# Editing a minibinder against a YecA family protein

The target is a YecA family protein from Pseudomonadota, possibly a single domain of it.

Target sequence: MSTAEPIGPDYAQLTEALSSADVDMSAAEAHGLLTGAIVSPSPPAPARLFFGTGDGFSSPGGRQLLAALEDAARETEYRLRGMEFGFEPMLPAEASLDQRVEALADWCRGFIYGIAAGGVRDPGALNGDAGEFLGDALQISEAETSPDESEEEQERDLAEIVEYVRIGVQLVYEELHGRPDPLSTDPGPE

Starting minibinder: MRFNVERLRRRMARKFERLAKRRGFTELPEEFEEYLEEGIPMSAEELRELIEKVRKKIRKKKR

Modelled complex:
């Protein structure tokens, strides 16, 4: 029997699911939002995260999108729970430099909102390595290419920033996840 | 893109060190520790190679 390794949608599949549900969000932003919720102290379910109290998930497109989001969440958490640093942000592979930088910025914007939705009311109050990463993710969410820099340099920079996001997200998961209840509190920070 | 990539590289390396230690990996390569402690510059490629060495050891897992 095969392993229980969950397999979520790829970028194109999630893009199609979002479009079919009339959700105006890139797959990168959606995966960022989902990931931010997952690493947070009190992860909301994907239905609440993407549809709130509405019933948009009950349409055929909404149900397809919700199933894709749930598959993506299972794969994402599987990679974060693993020991081998398997998490990757979902970004388009076959796209121009401009489009890949925009996707990374979208991803980080989603991530910041997802962490807030999962109970981090004041991200600026986080200390240490998790707070440092969140501040950097905010800066990355505003990233653009520059025509004054070489494409080769910007490709190298983008690759380094994506690696930073991989490691930073893993650290945030380990620092924040599992701290939802003051009574059982001790602690991710430890 | 206008980032101080060297600063982000160092931030990544410190976070990776914490993550590796949490997995029981307390003997990081000497050149990695020198980078973190002494501020000796390290290229992105050198850091990636060191991180990959540690990942391989984690996958082989002694404990």
């Amino acid at each position: 029997m095969s392993t229980a390794e969950p397999i979520g949608p790829d970028y194109a599949q999630l893009t199609e699911a979002l479009s079919s549900a009339d959700v105006d969000m890139s797959a990168a932003e959606a995966h960022g939002l989902l990931t931010g919720a997952i690493v947070s102290p009190s992860p909301p379910a994907p239905a609440r995260l993407f549809f709130g109290t509405g019933d948009g998930f009950s349409s055929p497109g909404g149900r397809q999108l919700l199933a894709a989001l749930e598959d993506a969440a299972r794969e994402t958490e599987y990679r974060l729970r693993g020991m081998e640093f398997g998490f990757e942000p979902m970004l388009p592979a076959e796209a121009s430099l401009d489009q890949r930088v925009e996707a990374l910025a979208d991803w980080c914007r989603g991530f910041i909102y997802g962490i807030a939705a999962g109970g981090v009311r004041d991200p600026g109050a986080l200390n240490g390595d998790a707070g440092e990463f969140l501040g950097d993710a905010l800066q990355i969410s505003e990233a653009e290419t520059s025509p004054d820099e070489s494409e080769e340099e910007q490709e190298r920079d983008l690759a380094e920033i994506v690696e930073y996001v991989r490691i930073g997200v893993q650290l945030v998961y380990e620092e924040l996840h599992g701290r939802p209840d003051p009574l059982s509190t001790d602690p991710g920070p430890e | 893109m206008r980032f101080n990539v060297e600063r982000l590289r160092r931030r990544m390396a410190r976070k990776f060190e914490r993550l590796a230690k949490r997995r029981g990996f307390t003997e990081l390569p000497e050149e990695f520790e020198e980078y973190l402690e002494e501020g000796i510059p390290m290229s992105a490629e050198e850091l990636r190679e060191l991180i990959e060495k540690v990942r391989k050891k984690i996958r082989k897992k002694k404990r």

None of these binders was made or tested, and all structures and effects on binding are computed predictions.

## Step 1: M1S

Changing the binder's first residue, M1S, left predicted binding about the same. Methionine had rested against target V101, D157, L158 and I161, with its backbone hydrogen-bonded to E149 and Q154. The much smaller serine only grazed E149. Since losing these contacts cost so little, this terminal loop position probably contributed less than its appearance suggested. The starting design remained the current lead.

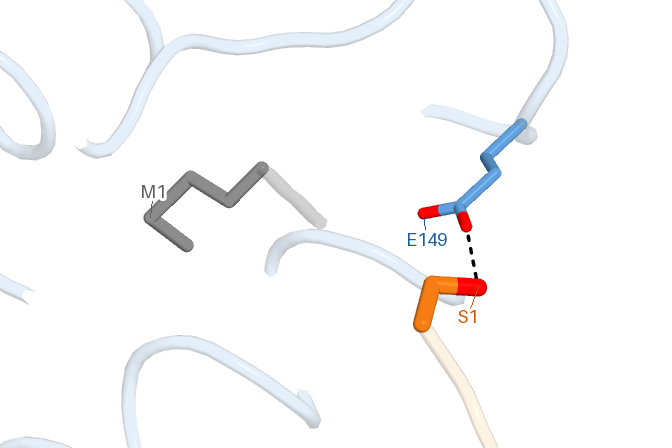
M1S near target E149, with the old binder laid onto the new pose, the old side chain gray, the new one orange and target residues blue. These views use one predicted model apiece and draw its polar contacts as dashes; the description keeps to bonds found in a majority of the models.

## Step 2: R23K

R23K, in the binder's first helix, was predicted to diminish binding. Arginine had lain against target M83 and F85, formed a salt bridge with E174 and donated a hydrogen bond to the M83 backbone. Lysine kept everything except that hydrogen bond. Arginine's longer, branched end can serve several partners at once, which may explain why preserving the charge was not enough. The edit was dropped.

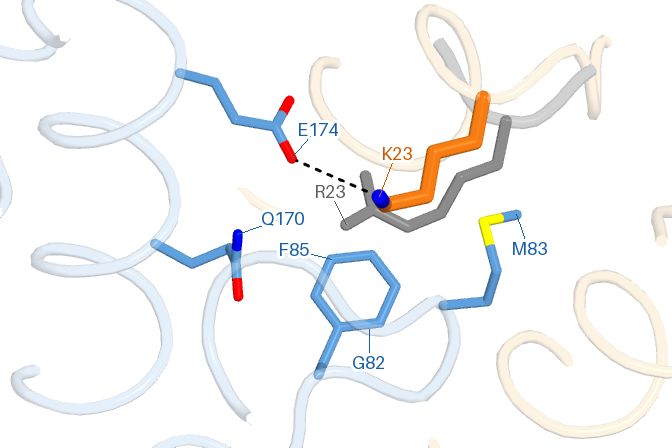
R23K with target M83, F85 and E174.

## Step 3: K15S

Putting serine in the first helix with K15S also diminished predicted binding. Lysine had stretched along target D129, Y164 and L171, forming salt bridges with D129 and E132 and a hydrogen bond with Y164. Serine made only glancing contact with D129, I167 and L171. It was probably too short either to fill the space or to bond with the acidic groups, and K15 stayed.

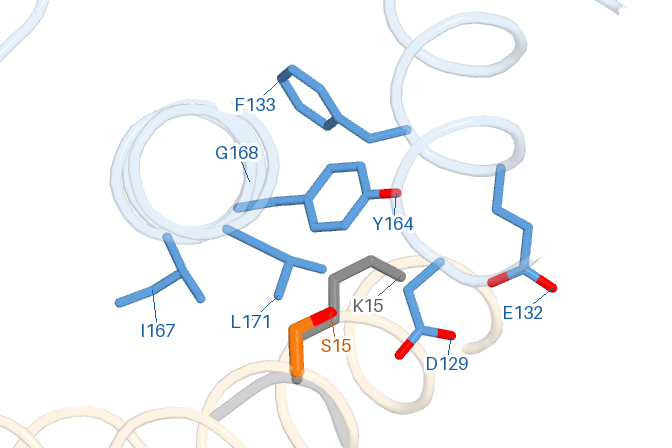
K15S among target D129, E132, Y164, I167 and L171.

## Step 4: R55E

The charge reversal R55E, in the binder's third helix, was predicted to boost binding. Arginine had touched target F85 and hydrogen-bonded to the E84 backbone, but it also sat close to the positively charged target R166. Glutamate gave up the hydrogen bond, kept the F85 contact and formed a salt bridge with R166. Relief of the repulsion, the new attraction or both could account for the gain. This design became the current lead.

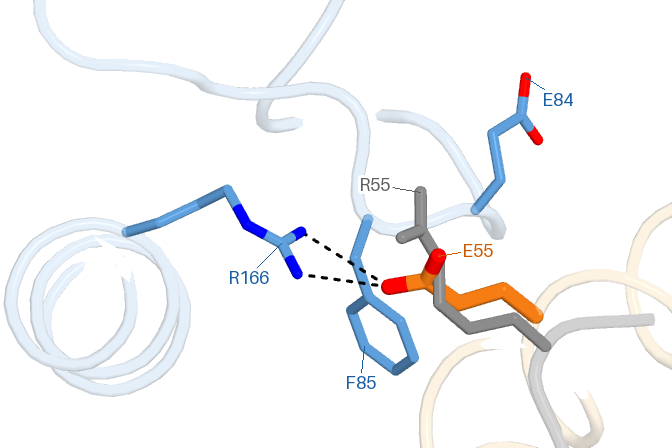
R55E beside target E84, F85 and R166.

## Step 5: R23M

On the new lead, R23M was predicted to diminish binding. Methionine lay against target M83, F85 and E174, but could form neither arginine's backbone hydrogen bond nor its salt bridge.

Elsewhere, the salt bridges from binder R22 to target E174 and from binder E55 to target R166 disappeared, as did binder M12's contact with I167, while new contacts formed near the binder's N-terminus. The setback may therefore have involved more than position 23. The edit was not kept.

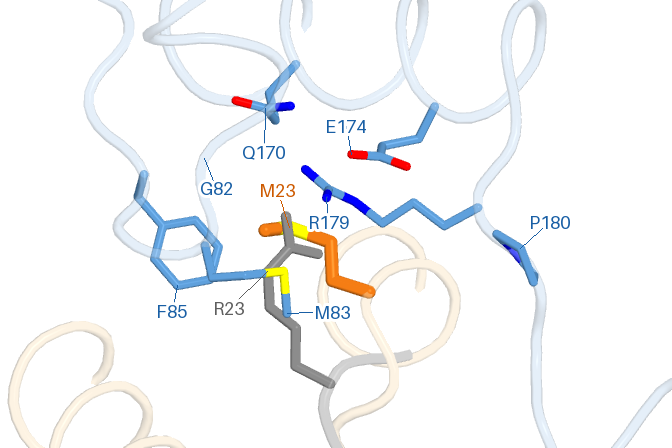
R23M with target M83, F85 and E174.

## Step 6: L19Y

A large drop in predicted binding followed L19Y, in the first helix. Leucine had nestled among target F85, Q170, L171 and E174. Tyrosine touched the same residues, but the binder's pose shifted. Binder K15 lost its contact with D129 and its hydrogen bond to Y164, and binder R18 lost its salt bridge with E175. Binder R14 gained a salt bridge with E132, while binder R9 came near the like-charged target R156.

The ring was probably too bulky for this spot and displaced the helix. L19 was retained.

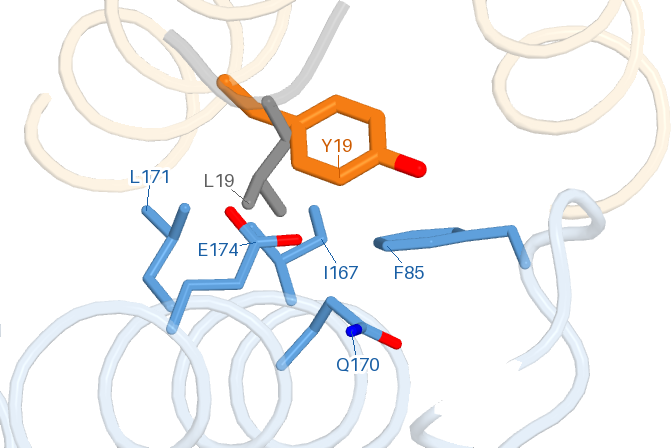
L19Y among target F85, Q170, L171 and E174.

## Step 7: K15H

With K15H, predicted binding was essentially unchanged. Histidine preserved lysine's contacts with target D129, Y164 and L171. The salt bridges and the bond to Y164 gave way to a hydrogen bond with E132, while neighboring binder R14 formed salt bridges with D129 and E132. Set beside the serine result, this suggested that size and polar reach mattered more here than a full positive charge. The current lead kept K15.

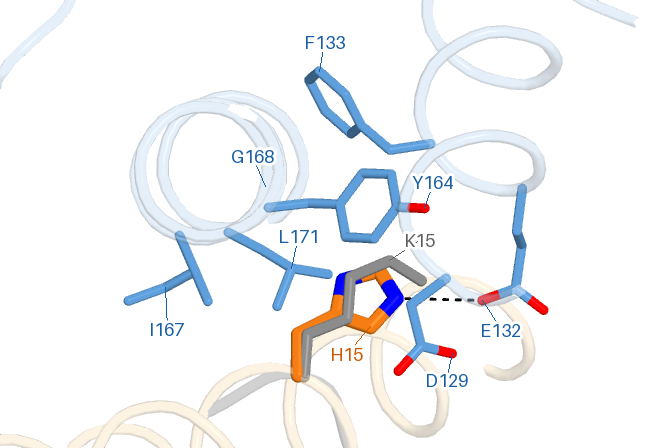
K15H among target D129, E132, Y164 and L171.

## Step 8: E55I

E55I made no clear difference to predicted binding. Isoleucine still touched target F85 but could not form the salt bridge with R166, and binder R59 gained a hydrogen bond to the E84 backbone. Because an uncharged residue did about as well as glutamate, the gain in step 4 may have come mainly from removing repulsion, although the new R59 bond could have compensated. E55 stayed.

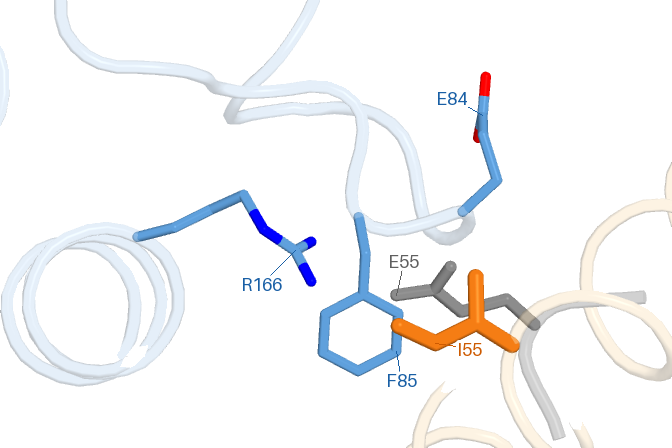
E55I beside target E84, F85 and R166.

## Step 9: L28F

L28F, in a binder loop, was predicted to boost binding. Neither leucine nor phenylalanine made lasting contact with the target, so direct contacts did not explain the gain. Elsewhere, binder M1 formed a backbone-to-backbone hydrogen bond with target E144, binder R22 settled against R179, and binder R59 bonded to the E84 backbone. The larger side chain may have adjusted the binder's own fold. The design carrying both R55E and L28F became the current lead.

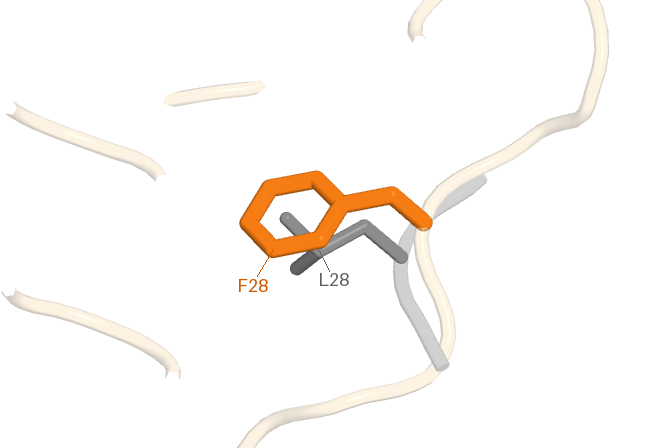
L28F, with no target residue close enough to be drawn.

## Step 10: F16Y

Adding a hydroxyl group with F16Y diminished predicted binding. Both rings lay between the first helix and target F85 and I167, and the only contact lost was a separate one, between binder R23 and target P180. The contacts offered little explanation, though a hydroxyl without a hydrogen-bonding partner may have been costly beside these nonpolar residues. The edit was discarded.

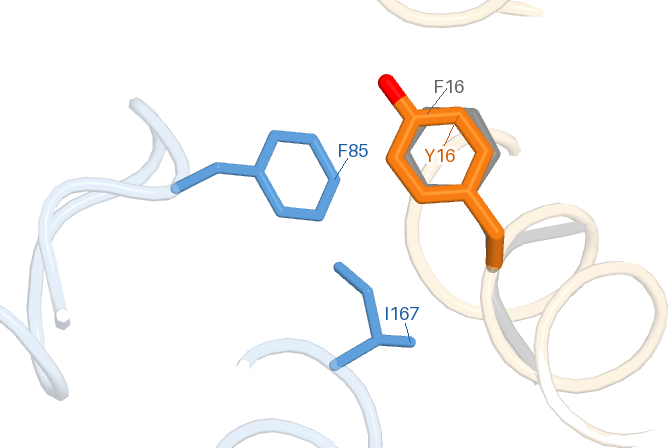
F16Y against target F85 and I167.

## Step 11: R22K

Predicted binding held steady with R22K, in the first helix. Arginine had formed salt bridges with target E174 and E175 while resting against the like-charged R179. Lysine kept only the bridge to E174. Binder M1's bond to E144 and binder R23's contact with P180 also vanished. Moving away from R179 may have offset the lost attraction. The current lead was unchanged.

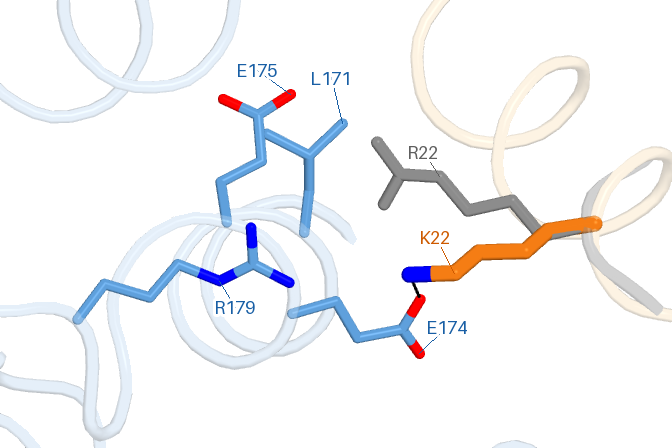
R22K near target E174, E175 and R179.

## Step 12: K15H

Tried on the lead that now carried F28, K15H again had no clear effect on predicted binding. As before, histidine lay against target D129, Y164 and L171 and hydrogen-bonded to E132. The M1 bond to E144 and the R23 contact with P180 were lost. This time binder R14 gained no salt bridges, so histidine apparently did not need that help. K15 remained.

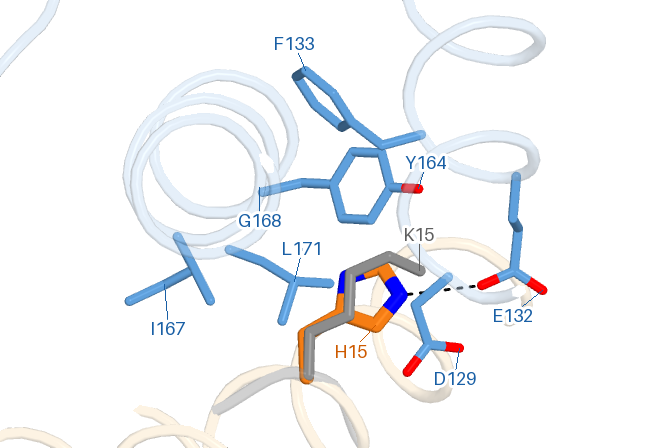
K15H with target D129, E132, Y164 and L171.

## Step 13: R22M

R22M was predicted neither to boost nor to diminish binding. Methionine kept the contact with target R179, shedding both the repulsion and the salt bridges to E174 and E175. Binder R18 gained contact with L171, while the bond to E144 and the contact with P180 again disappeared. With lysine and methionine both tolerated, charge at position 22 seemed to offer little net benefit. The edit was not carried forward.

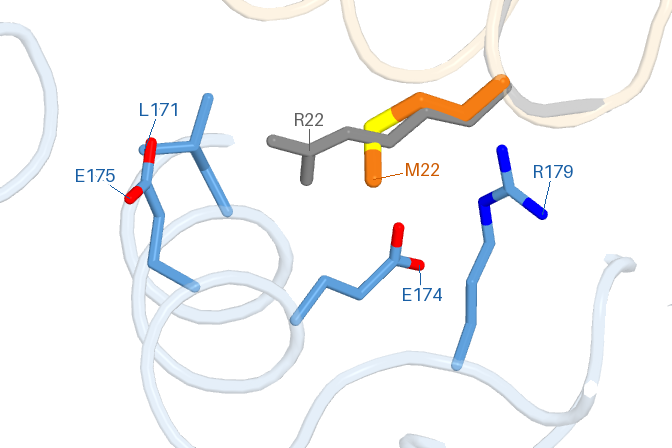
R22M near target E174, E175 and R179.

## Step 14: R23M

Repeated on the current lead, R23M left predicted binding roughly level. Methionine touched target M83 and F85 but lost arginine's backbone hydrogen bond, its E174 salt bridge and its P180 contact. Binder R22 let go of E174 and R179, and binder M12 of E163. Binder R59 gained a bond to the F85 backbone but approached target R166.

Unlike in step 5, the salt bridge from binder E55 to R166 survived, which may have softened the loss. The value of R23 appeared to depend on the rest of the design, and it stayed.

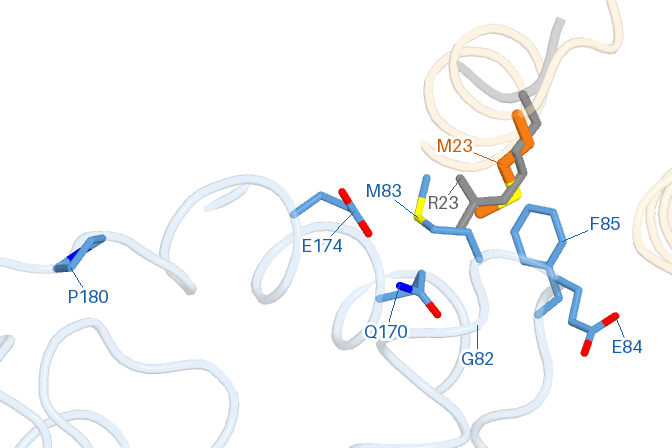
R23M with target M83, F85, E174 and P180.

## Step 15: F3Y

F3Y, in the binder's N-terminal loop, produced no clear change in predicted binding. Phenylalanine had sat against target Q139, I140, A143 and I161, whereas tyrosine only brushed Q139. The hydroxyl may have suited this largely nonpolar patch poorly, yet withdrawing from it cost little. As in step 1, the N-terminal contacts looked dispensable when changed singly. The lead kept F3.

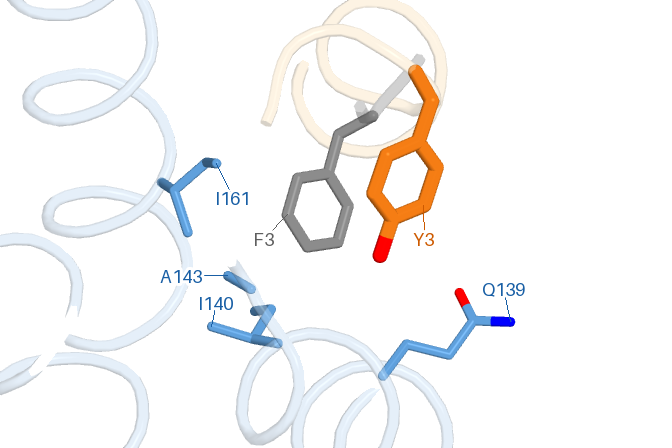
F3Y near target Q139, I140, A143 and I161.

## Step 16: R59Y

Predicted binding stayed much the same after R59Y, in the third helix. Tyrosine rested against target E84 as arginine had, but without the hydrogen bond to its backbone. That bond, which had appeared alongside L28F, was therefore unlikely to be the sole source of the gain in step 9. R59 was retained.

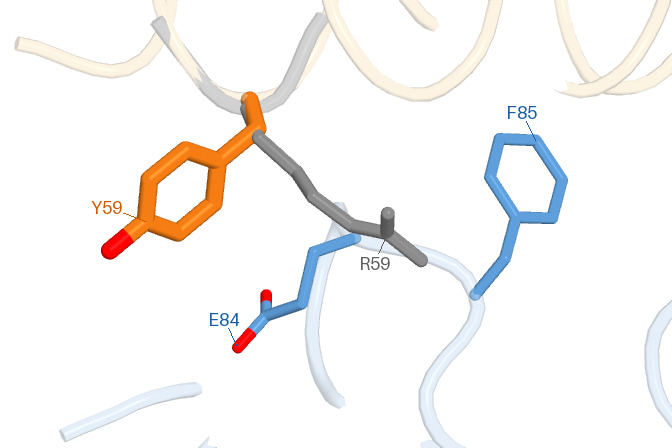
R59Y beside target E84 and F85.

## Step 17: V5K

V5K, early in the first helix, was about neutral for predicted binding. Valine had touched target D157 and E160. Lysine kept the D157 contact and formed salt bridges with E153 and D157, while binder M1 lost its backbone bonds to E144 and Q154. Those losses, or the cost of pulling charged groups out of water, may have canceled the added attraction. V5 stayed.

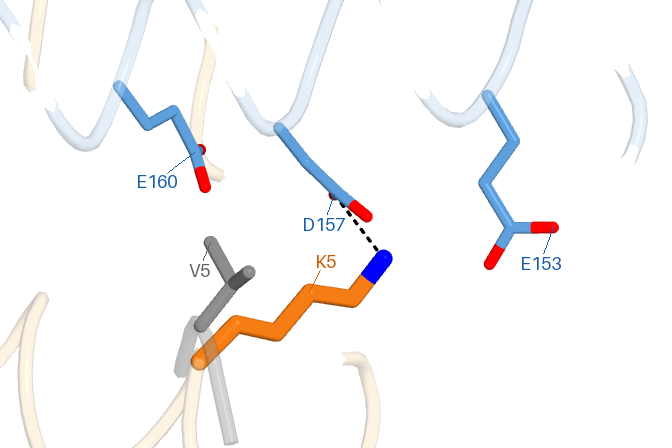
V5K near target E153, D157 and E160.

## Step 18: R9Q

R9Q, also in the first helix, did not appreciably alter predicted binding. Arginine's salt bridge with target E160 became a hydrogen bond and close contact from glutamine. Binder R48 formed its own salt bridge with E160, possibly compensating, and binder M1 lost its bond to E144. The edit was not adopted.

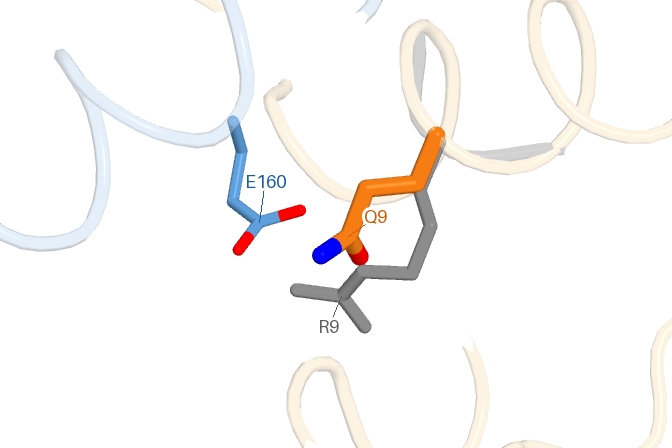
R9Q beside target E160.

## The final design and what the target wants

The best design overall carried R55E and L28F. It was predicted to bind far better than the starting minibinder, and its interface was modelled with confidence.

Final sequence: MRFNVERLRRRMARKFERLAKRRGFTEFPEEFEEYLEEGIPMSAEELRELIEKVEKKIRKKKR

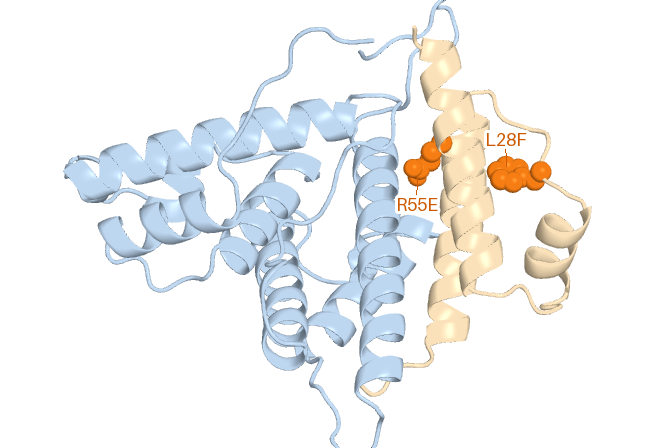
The final complex, with the target pale blue, the binder pale orange and the side chains that differ from the start shown as orange spheres.

The predictions favor a first helix that sets well-fitted nonpolar side chains against target F85, I167 and L171. Binder F16 and L19 filled this role, and tyrosine was unfavorable at both, especially at 19. Position 15 favors a sizeable polar residue, lysine or histidine, that can lie along target Y164 and reach E132. Arginine is the safest choice at 23, where it linked the target's M83 backbone and E174, although methionine matched it in one background. Binder L8, R11, M12, R18 and I58 also lined the interface but were never varied.

Near target R166, the predictions favor glutamate or isoleucine over arginine at binder position 55. Away from the interface, they favor phenylalanine over leucine at 28, for reasons that remain uncertain. Positions 1, 3, 5, 9, 22 and 59 tolerated the edits tried, and adding salt bridges from position 5 brought no clear benefit.

The choices the predictions argue against are extra bulk at 19, a hydroxyl on the ring at 16, a very short side chain at 15, lysine at 23 and a positive charge at 55 facing target R166.